Client: My target is a two-component system response regulator from Alphaproteobacteria, or possibly one domain of it: MRVLLVEDEAELAALVAARLGEGGLIVDRFGCLADALEAVATTGYSLAVCDRRLPDGDGADLVGVLRRSQPDCPVILLTAMDSLTDRIDGLDAGADDYITKPFAFDELMARVRVQLRRGQGGRAMPAAEVGRLRFDLSSREVRVDGEPLTLHRRELALLGALVARVGRVVTRESLTEQVYGFDDDIQSNALDAMVSRLRRRLEGAGVMIHTIRGVGYMLTKAP

My starting design is a 64-residue minibinder: GEADRKILEGSKATIDDEFDNGKEADAIGFYKFVVGQLSPDNQRKLAKYFKRQLAAYRARKAAQ

This is the structural model for those sequences.
């Protein structure tokens, strides 16, 4: 899943992006409204987190644009603590939620999880089960035989992309788009190396990752 | 289409690799999962290819 983050304070943006990335989310970061609007015109997002006050305008304007172009993308607005008007105006503009600065990262992440679950249509079973593997799509928690499996953030994104289409071929282009952010420097064969590492982490889980040469990969239950 | 043809050729390579490594059950499982994702014409082509490769693999194993 890909998340849009619009925050002009570089240190705060880095901390928020790091916390979102720990959950396997791909984060596209922009420091101004204009760059965010350009990104939304060319890239689809599962969630947007946007500061109300940006150097070139009001982040609430992003809500209107997303409602027209990506109506299933929820928006969380970050507001100043002393701006009751901004909070009210943000809800009136159609934002899905807001959070007041300064905020606890646990509070932000809780709101992010709620919005990502709703963006998946509020499905009653938000987990994928294959063999002995269980992947909770909303919390991004992975278990094998009920025991937690800790994966690096990109391995987690890769597994999520594969389990969303169990038994189906997923192209290299689609996997790259779901695993790597806009600003990532993608090394040659980086995806293949990551698949190799993920195969090793999933040994004994009753699943297989197949290579379709020249095309991509497919995750299935093991025979 | 072009994507369909690429899946056909890539699947042949995967099947060959599985048989070359002695992994009969894995080759059979892979074929069963991928064949339905192809157009009807390419399903027939892959089925013919798989049948030939399986028979050749089993003949080699029987000769050992």
């Amino acid at each position: 899943m890909r998340v849009l983050l619009v925050e002009d304070e570089a240190e705060l943006a880095a901390l928020v992006a790091a916390r979102l990335g720990e959950g396997g989310l791909i984060v596209d970061r922009f420091g101004c409204l204009a760059d965010a609007l350009e990104a939304v015109a060319t890239t689809g997002y599962s969630l947007a987190v946007c500061d109300r006050r940006l150097p070139d305008g009001d982040g609430a304007d992003l809500v209107g644009v997303l409602r027209r172009s990506q109506p299933d993308c929820p928006v969380i607005l970050l507001t100043a603590m002393d701006s009751l008007t901004d909070r009210i105006d943000g809800l009136d503009a159609g934002a899905d939620d807001y959070i007041t600065k300064p905020f606890a990262f646990d509070e932000l992440m809780a709101r992010v999880r709620v919005q990502l679950r709703r963006g998946q249509g509020g499905r009653a079973m938000p987990a994928a089960e294959v063999g002995r593997l269980r992947f909770d799509l909303s919390s991004r928690e992975v278990r094998v035989d009920g025991e937690p499996l800790t994966l690096h953030r990109r391995e987690l994104a890769l597994l999520g992309a594969l389990v969303a289409r169990v038994g189906r071929v997923v192209t290299r282009e689609s996997l790259t788009e779901q695993v790597y952010g806009f600003d990532d420097d993608i090394q040659s064969n980086a995806l293949d190396a990551m698949v190799s590492r993920l195969r090793r982490r999933l040994e004994g889980a009753g699943v297989m990752i197949h290579t379709i040469r020249g095309v991509g990969y497919m995750l299935t239950k093991a025979p | 289409g072009e994507a369909d043809r690429k899946i056909l050729e890539g699947s042949k390579a995967t099947i060959d690799d599985e048989f070359d490594n002695g992994k009969e059950a894995d080759a059979i499982g892979f074929y069963k999962f991928v064949v339905g994702q192809l157009s009807p014409d390419n399903q027939r082509k892959l089925a013919k290819y798989f049948k030939r490769q399986l028979a050749a693999y089993r003949a080699r194993k029987a000769a050992q």

Where do they meet?

Consultant: The site spans the target's strand residues M208, H210, T211, I212, V215, M218 and T220, and loop residues G167, R168, V169, R213, G214 and P223. On binder helix 1, I7 meets target V215, A13 meets target R213, and T14 hydrogen-bonds to the backbone of target T211. Helix 2 contributes D26, F30, F33 and Q37. Nothing here is measured; every structure and outcome is predicted. Each mutant is compared with the template, meaning the best design so far.

Client: Could you tell me whether F33->H makes this a weaker binder?

Consultant: Not weaker; it is predicted to be stronger, in fact, and becomes the template. Both rings rest against target M218 and T220, so the contacts don't explain the gain. Possibly the smaller, more polar histidine is a better neighbour for the threonine hydroxyl.

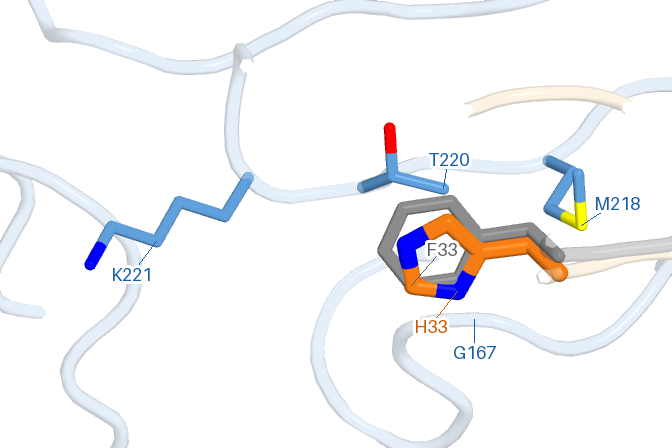
F33->H near target M218 and T220, with the old side chain gray, the new one orange and target residues blue. Only one of the repeated predictions is pictured each time, with dashes for its possible hydrogen bonds; the description keeps to bonds found in a majority of the models.

Client: With A25->S, would the binder hold the target more firmly?

Consultant: No, less firmly, by prediction. Binder A25, on helix 2, sits against target P223, which serine only grazes. A methyl group probably suits the nonpolar proline ring better than a hydroxyl does. A salt bridge appears between binder D17 and target R213, but the mutant still falls behind.

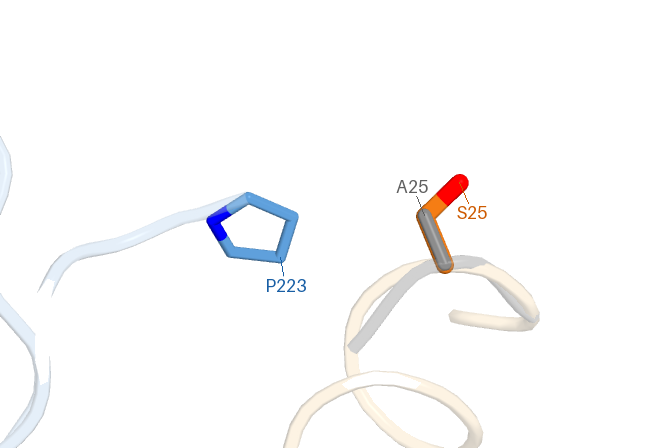
A25->S beside target P223.

Client: Assess whether G10->Q damages binding.

Consultant: It does; predicted binding suffers badly. Binder G10, on helix 1, lightly brushes target I212 and R213, and with glutamine there the binder has no reliable placement. Glycine may let the helix approach closely, though there are no trustworthy new contacts to check that against.

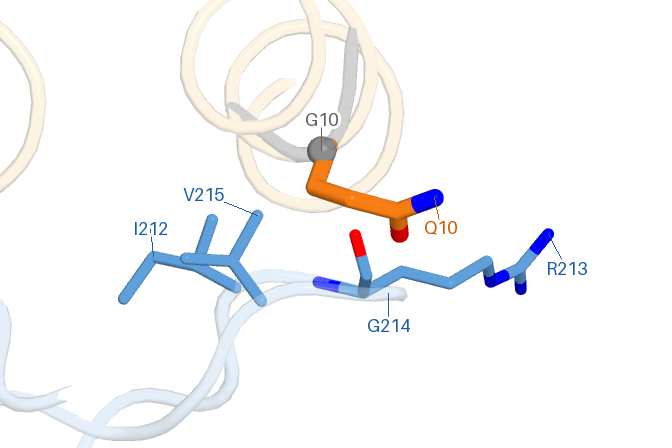
G10->Q laid onto the template's pose, with target I212, R213, G214 and V215.

Client: Is binding impaired by G10->W?

Consultant: Yes, severely, in the prediction. Glycine's slight contact with target I212 and R213 again gives way to a complex too uncertain to interpret. I would infer that the bulky indole is hard to accommodate so near the target.

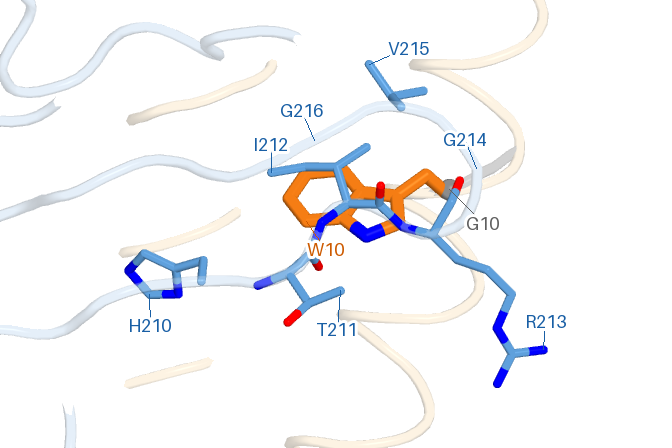
G10->W laid onto the template's pose, with target residues H210 through G216.

Client: What is the net effect of Q37->M?

Consultant: A large net loss in computed binding. Binder Q37 hydrogen-bonds to the backbone of target G167 and V169 and lies against R168, while the mutant cannot be placed with confidence. Methionine has similar reach but lacks the amide, whose particular shape and polarity may be what this loop suits.

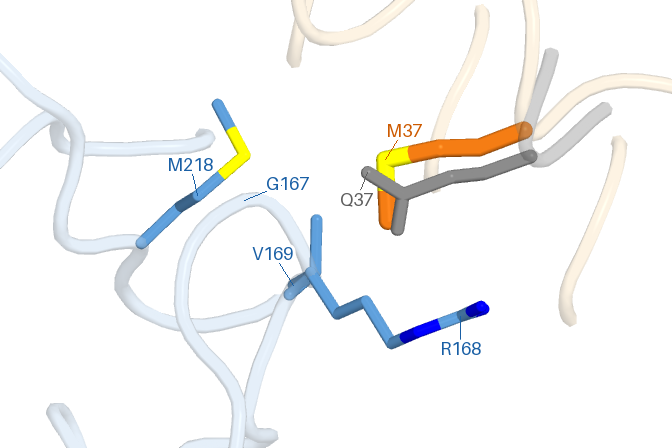
Q37->M with target G167, R168, V169 and M218.

Client: Would E18->Y count as an affinity-maturing mutation?

Consultant: Yes, it greatly improves predicted affinity, and it joins H33 in the template. The binder's glutamate, on helix 1, hardly engages target M208 and H210. Tyrosine settles against both and hydrogen-bonds to H210. Its ring plausibly supplies a broad surface for the methionine and histidine, while its hydroxyl offers a polar partner.

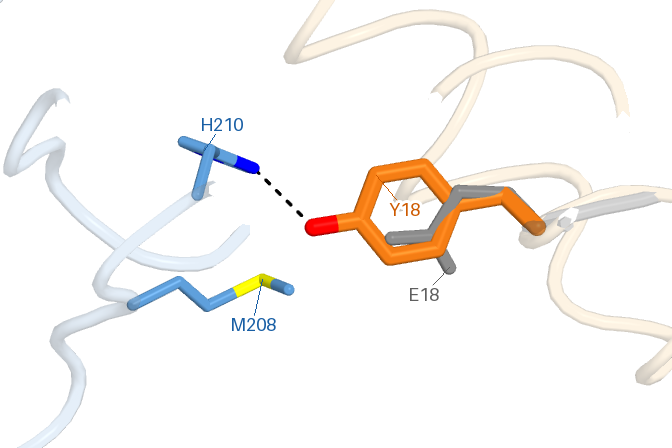
E18->Y beside target M208 and H210.

Client: I wonder whether Y18->S makes the binder weaker.

Consultant: Yes, it is expected to be much weaker. Serine keeps no lasting contact with the target, giving up tyrosine's packing against M208 and H210 along with the hydrogen bond. A hydroxyl on so short a side chain apparently cannot span the gap.

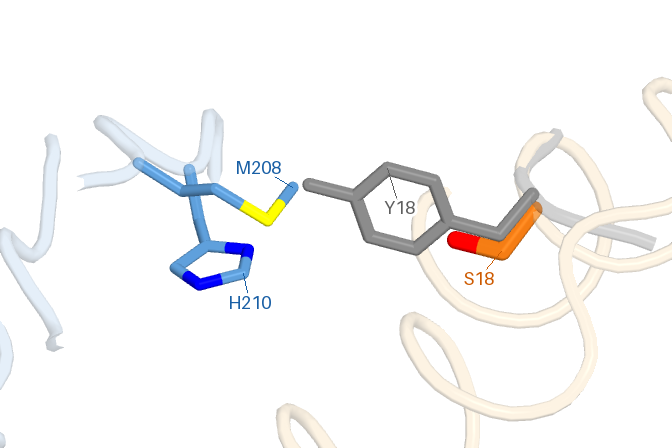
Y18->S beside target M208 and H210.

Client: Would K6->Y give a firmer hold on the target?

Consultant: No, the modelled hold is less firm. Binder K6, on helix 1, only skims target R213, G214 and V215. Tyrosine skims R213 and V215, so the ring gains no real packing. Such faint contacts leave the decline unexplained.

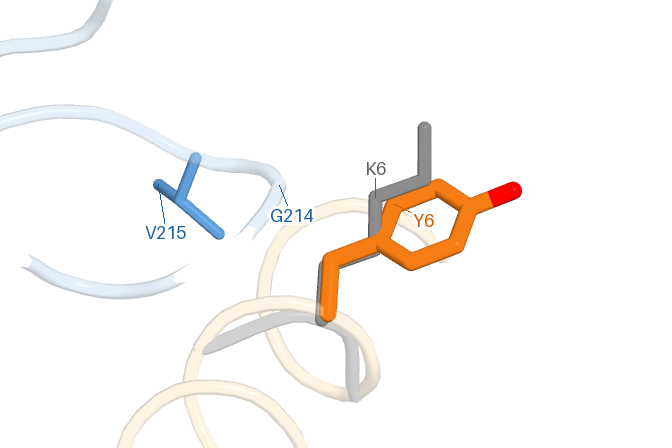
K6->Y near target G214 and V215.

Client: Tell me whether Q37->H damages binding.

Consultant: It does; computed binding suffers greatly. Yet histidine keeps the hydrogen bonds to the backbone of target G167 and V169, stays against R168 and adds packing with V169. The contacts don't account for the loss. Perhaps flexible glutamine makes those bonds with better geometry than a rigid ring can.

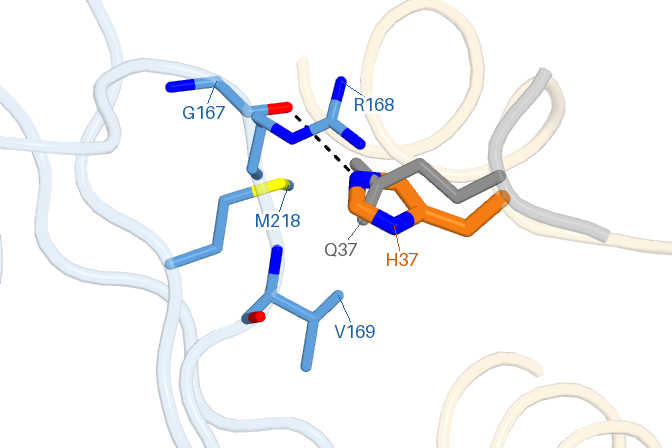
Q37->H with target G167, R168, V169 and M218.

Client: Does S11->Q impair binding?

Consultant: Yes, the predicted impairment is large. At this helix 1 position, either residue makes only glancing contact with target I212, and the differences lie on helix 2. Binder V34 gains contact with target M218, but binder A25 leaves target P223, and binder Q37 loses both its packing with target R168 and its hydrogen bond to V169. The larger side chain may disturb how the binder sits.

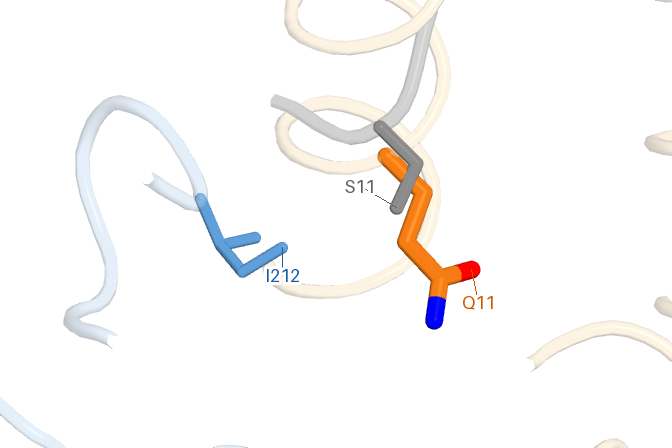
S11->Q beside target I212.

Client: What is the net effect when the template takes G10->A?

Consultant: A net loss in predicted binding. Alanine rests against target I212, which glycine merely brushes, but binder I7 loses its contact with target V215. Even a methyl group may nudge the helix enough to cost an interaction one turn away.

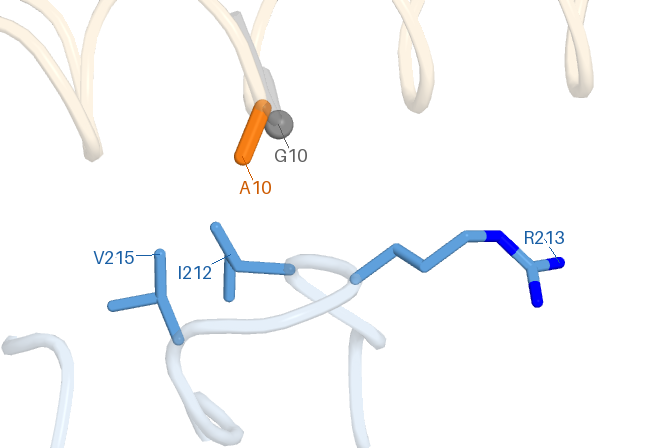
G10->A with target I212, R213 and V215.

Client: Would G10->Q mature affinity now that the template carries Y18?

Consultant: No, it erodes modelled affinity. This time the mutant can be placed, and glutamine lies against target I212, R213 and V215, far more engaged than glycine. Binder K6 also gains packing with target G214 and V215 and a hydrogen bond to the G214 backbone. These additions don't explain a loss, although making room for a side chain here might cost more than they return.

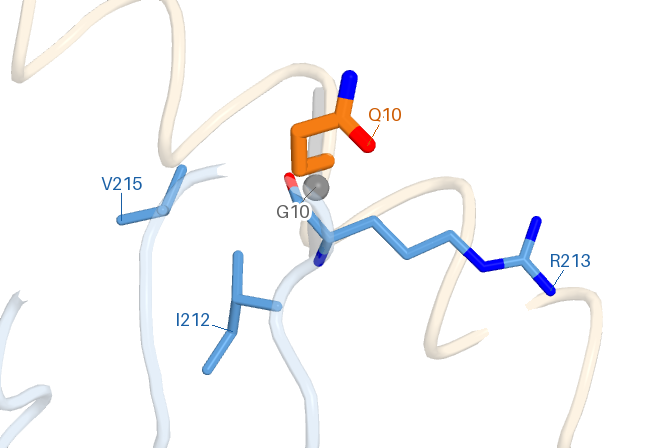
G10->Q with target I212, R213 and V215.

Client: Might you tell me if K6->S makes it a weaker binder?

Consultant: Not weaker, just about equivalent in the prediction, so the template keeps K6. Serine retains lysine's faint contact with target R213 and V215, drops that with G214, and the binder shifts on the target. Lysine's length and charge seem to contribute little here.

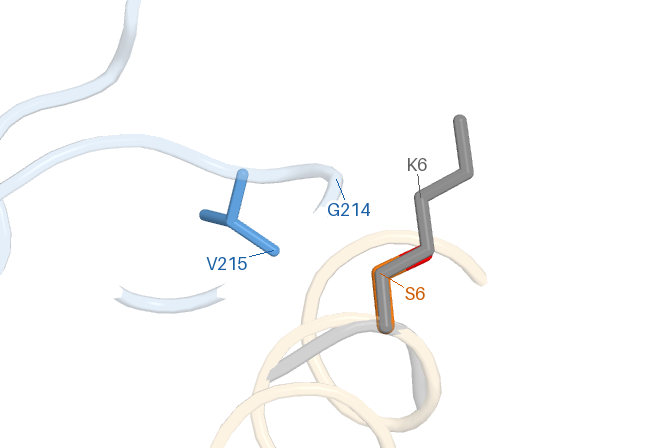
K6->S near target G214 and V215.

Client: If the binder carried Y18->N, would it hold on more firmly?

Consultant: No, it is predicted to hold far less firmly. Asparagine finds no stable target contact, whereas tyrosine covers target M208 and H210 and hydrogen-bonds to the latter. As with serine, a polar group seems of little use without the ring's reach and surface.

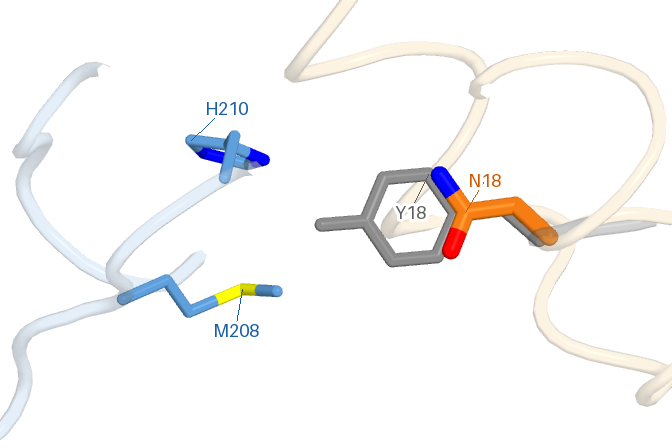
Y18->N beside target M208 and H210.

Client: Assess whether S11->L harms binding.

Consultant: It does; expected binding suffers heavily. Leucine presses against target I212, which serine scarcely reaches, and the binder changes position. Binder K6 gains packing and a backbone hydrogen bond with target G214, and binder V34 meets target M218. Taken with the glutamine mutant, this suggests that bulk at position 11, polar or not, forces a less favorable seating.

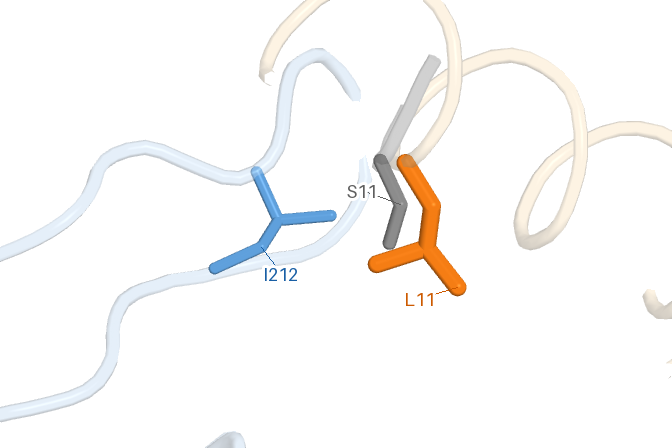
S11->L beside target I212.

Client: Is binding impaired by F30->H?

Consultant: Yes, predicted binding is sharply impaired. Binder F30 lies across target H210, I212 and M218. Histidine keeps the first two and adds a hydrogen bond to H210, but loses M218, which binder V34 now contacts. This largely nonpolar patch probably prefers phenylalanine's larger, hydrophobic ring.

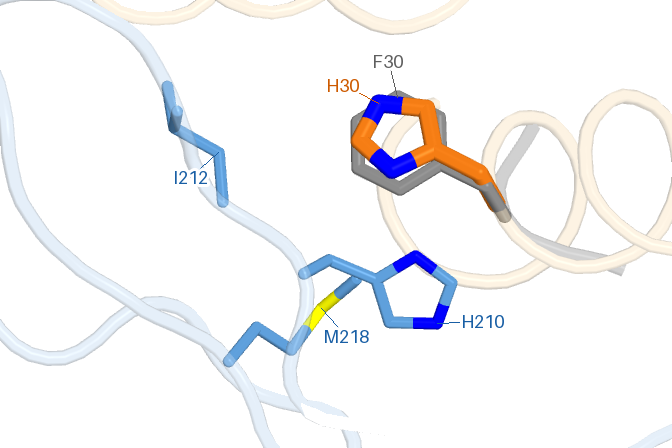
F30->H with target H210, I212 and M218.

Client: Which design comes out best overall?

Consultant: The one carrying E18->Y + F33->H. It is predicted to bind far better than the start, with a confidently modelled interface. Its sequence is: GEADRKILEGSKATIDDYFDNGKEADAIGFYKHVVGQLSPDNQRKLAKYFKRQLAAYRARKAAQ

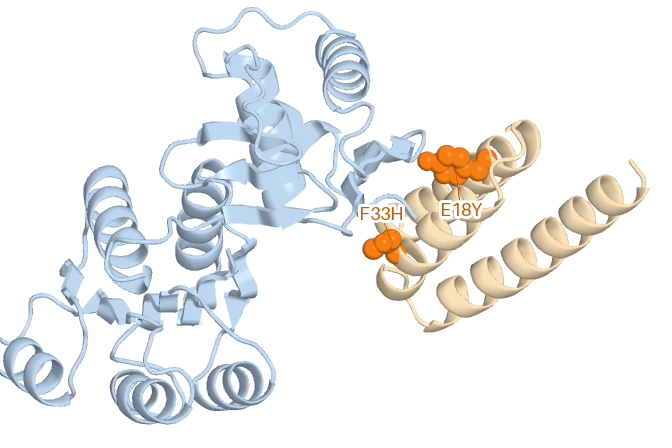
The whole final complex, with the target pale blue, the binder pale orange and the changed side chains, Y18 and H33, as orange spheres.

Client: So what does this target want from a binder?

Consultant: The predictions favor rings over the target's strands: tyrosine at binder position 18 for target M208 and H210, phenylalanine at 30 for target H210, I212 and M218, and histidine rather than phenylalanine at 33 for target M218 and T220. At 37 they favor glutamine, hydrogen-bonded to the backbone of the target's G167 to V169 loop, and at 25, alanine over serine against target P223. Binder I7, T14 and D26 also meet the target, at V215, T211 and M208 respectively, but no mutant tests them.

They favor keeping the binder's G10 and S11 small, while position 6 tolerates serine better than tyrosine. The things to avoid are added bulk at 10 or 11, short polar residues at 18, histidine at 30, and methionine or histidine at 37. Extra contacts alone are a poor guide here, since several mutants gain them and are still predicted to bind less well.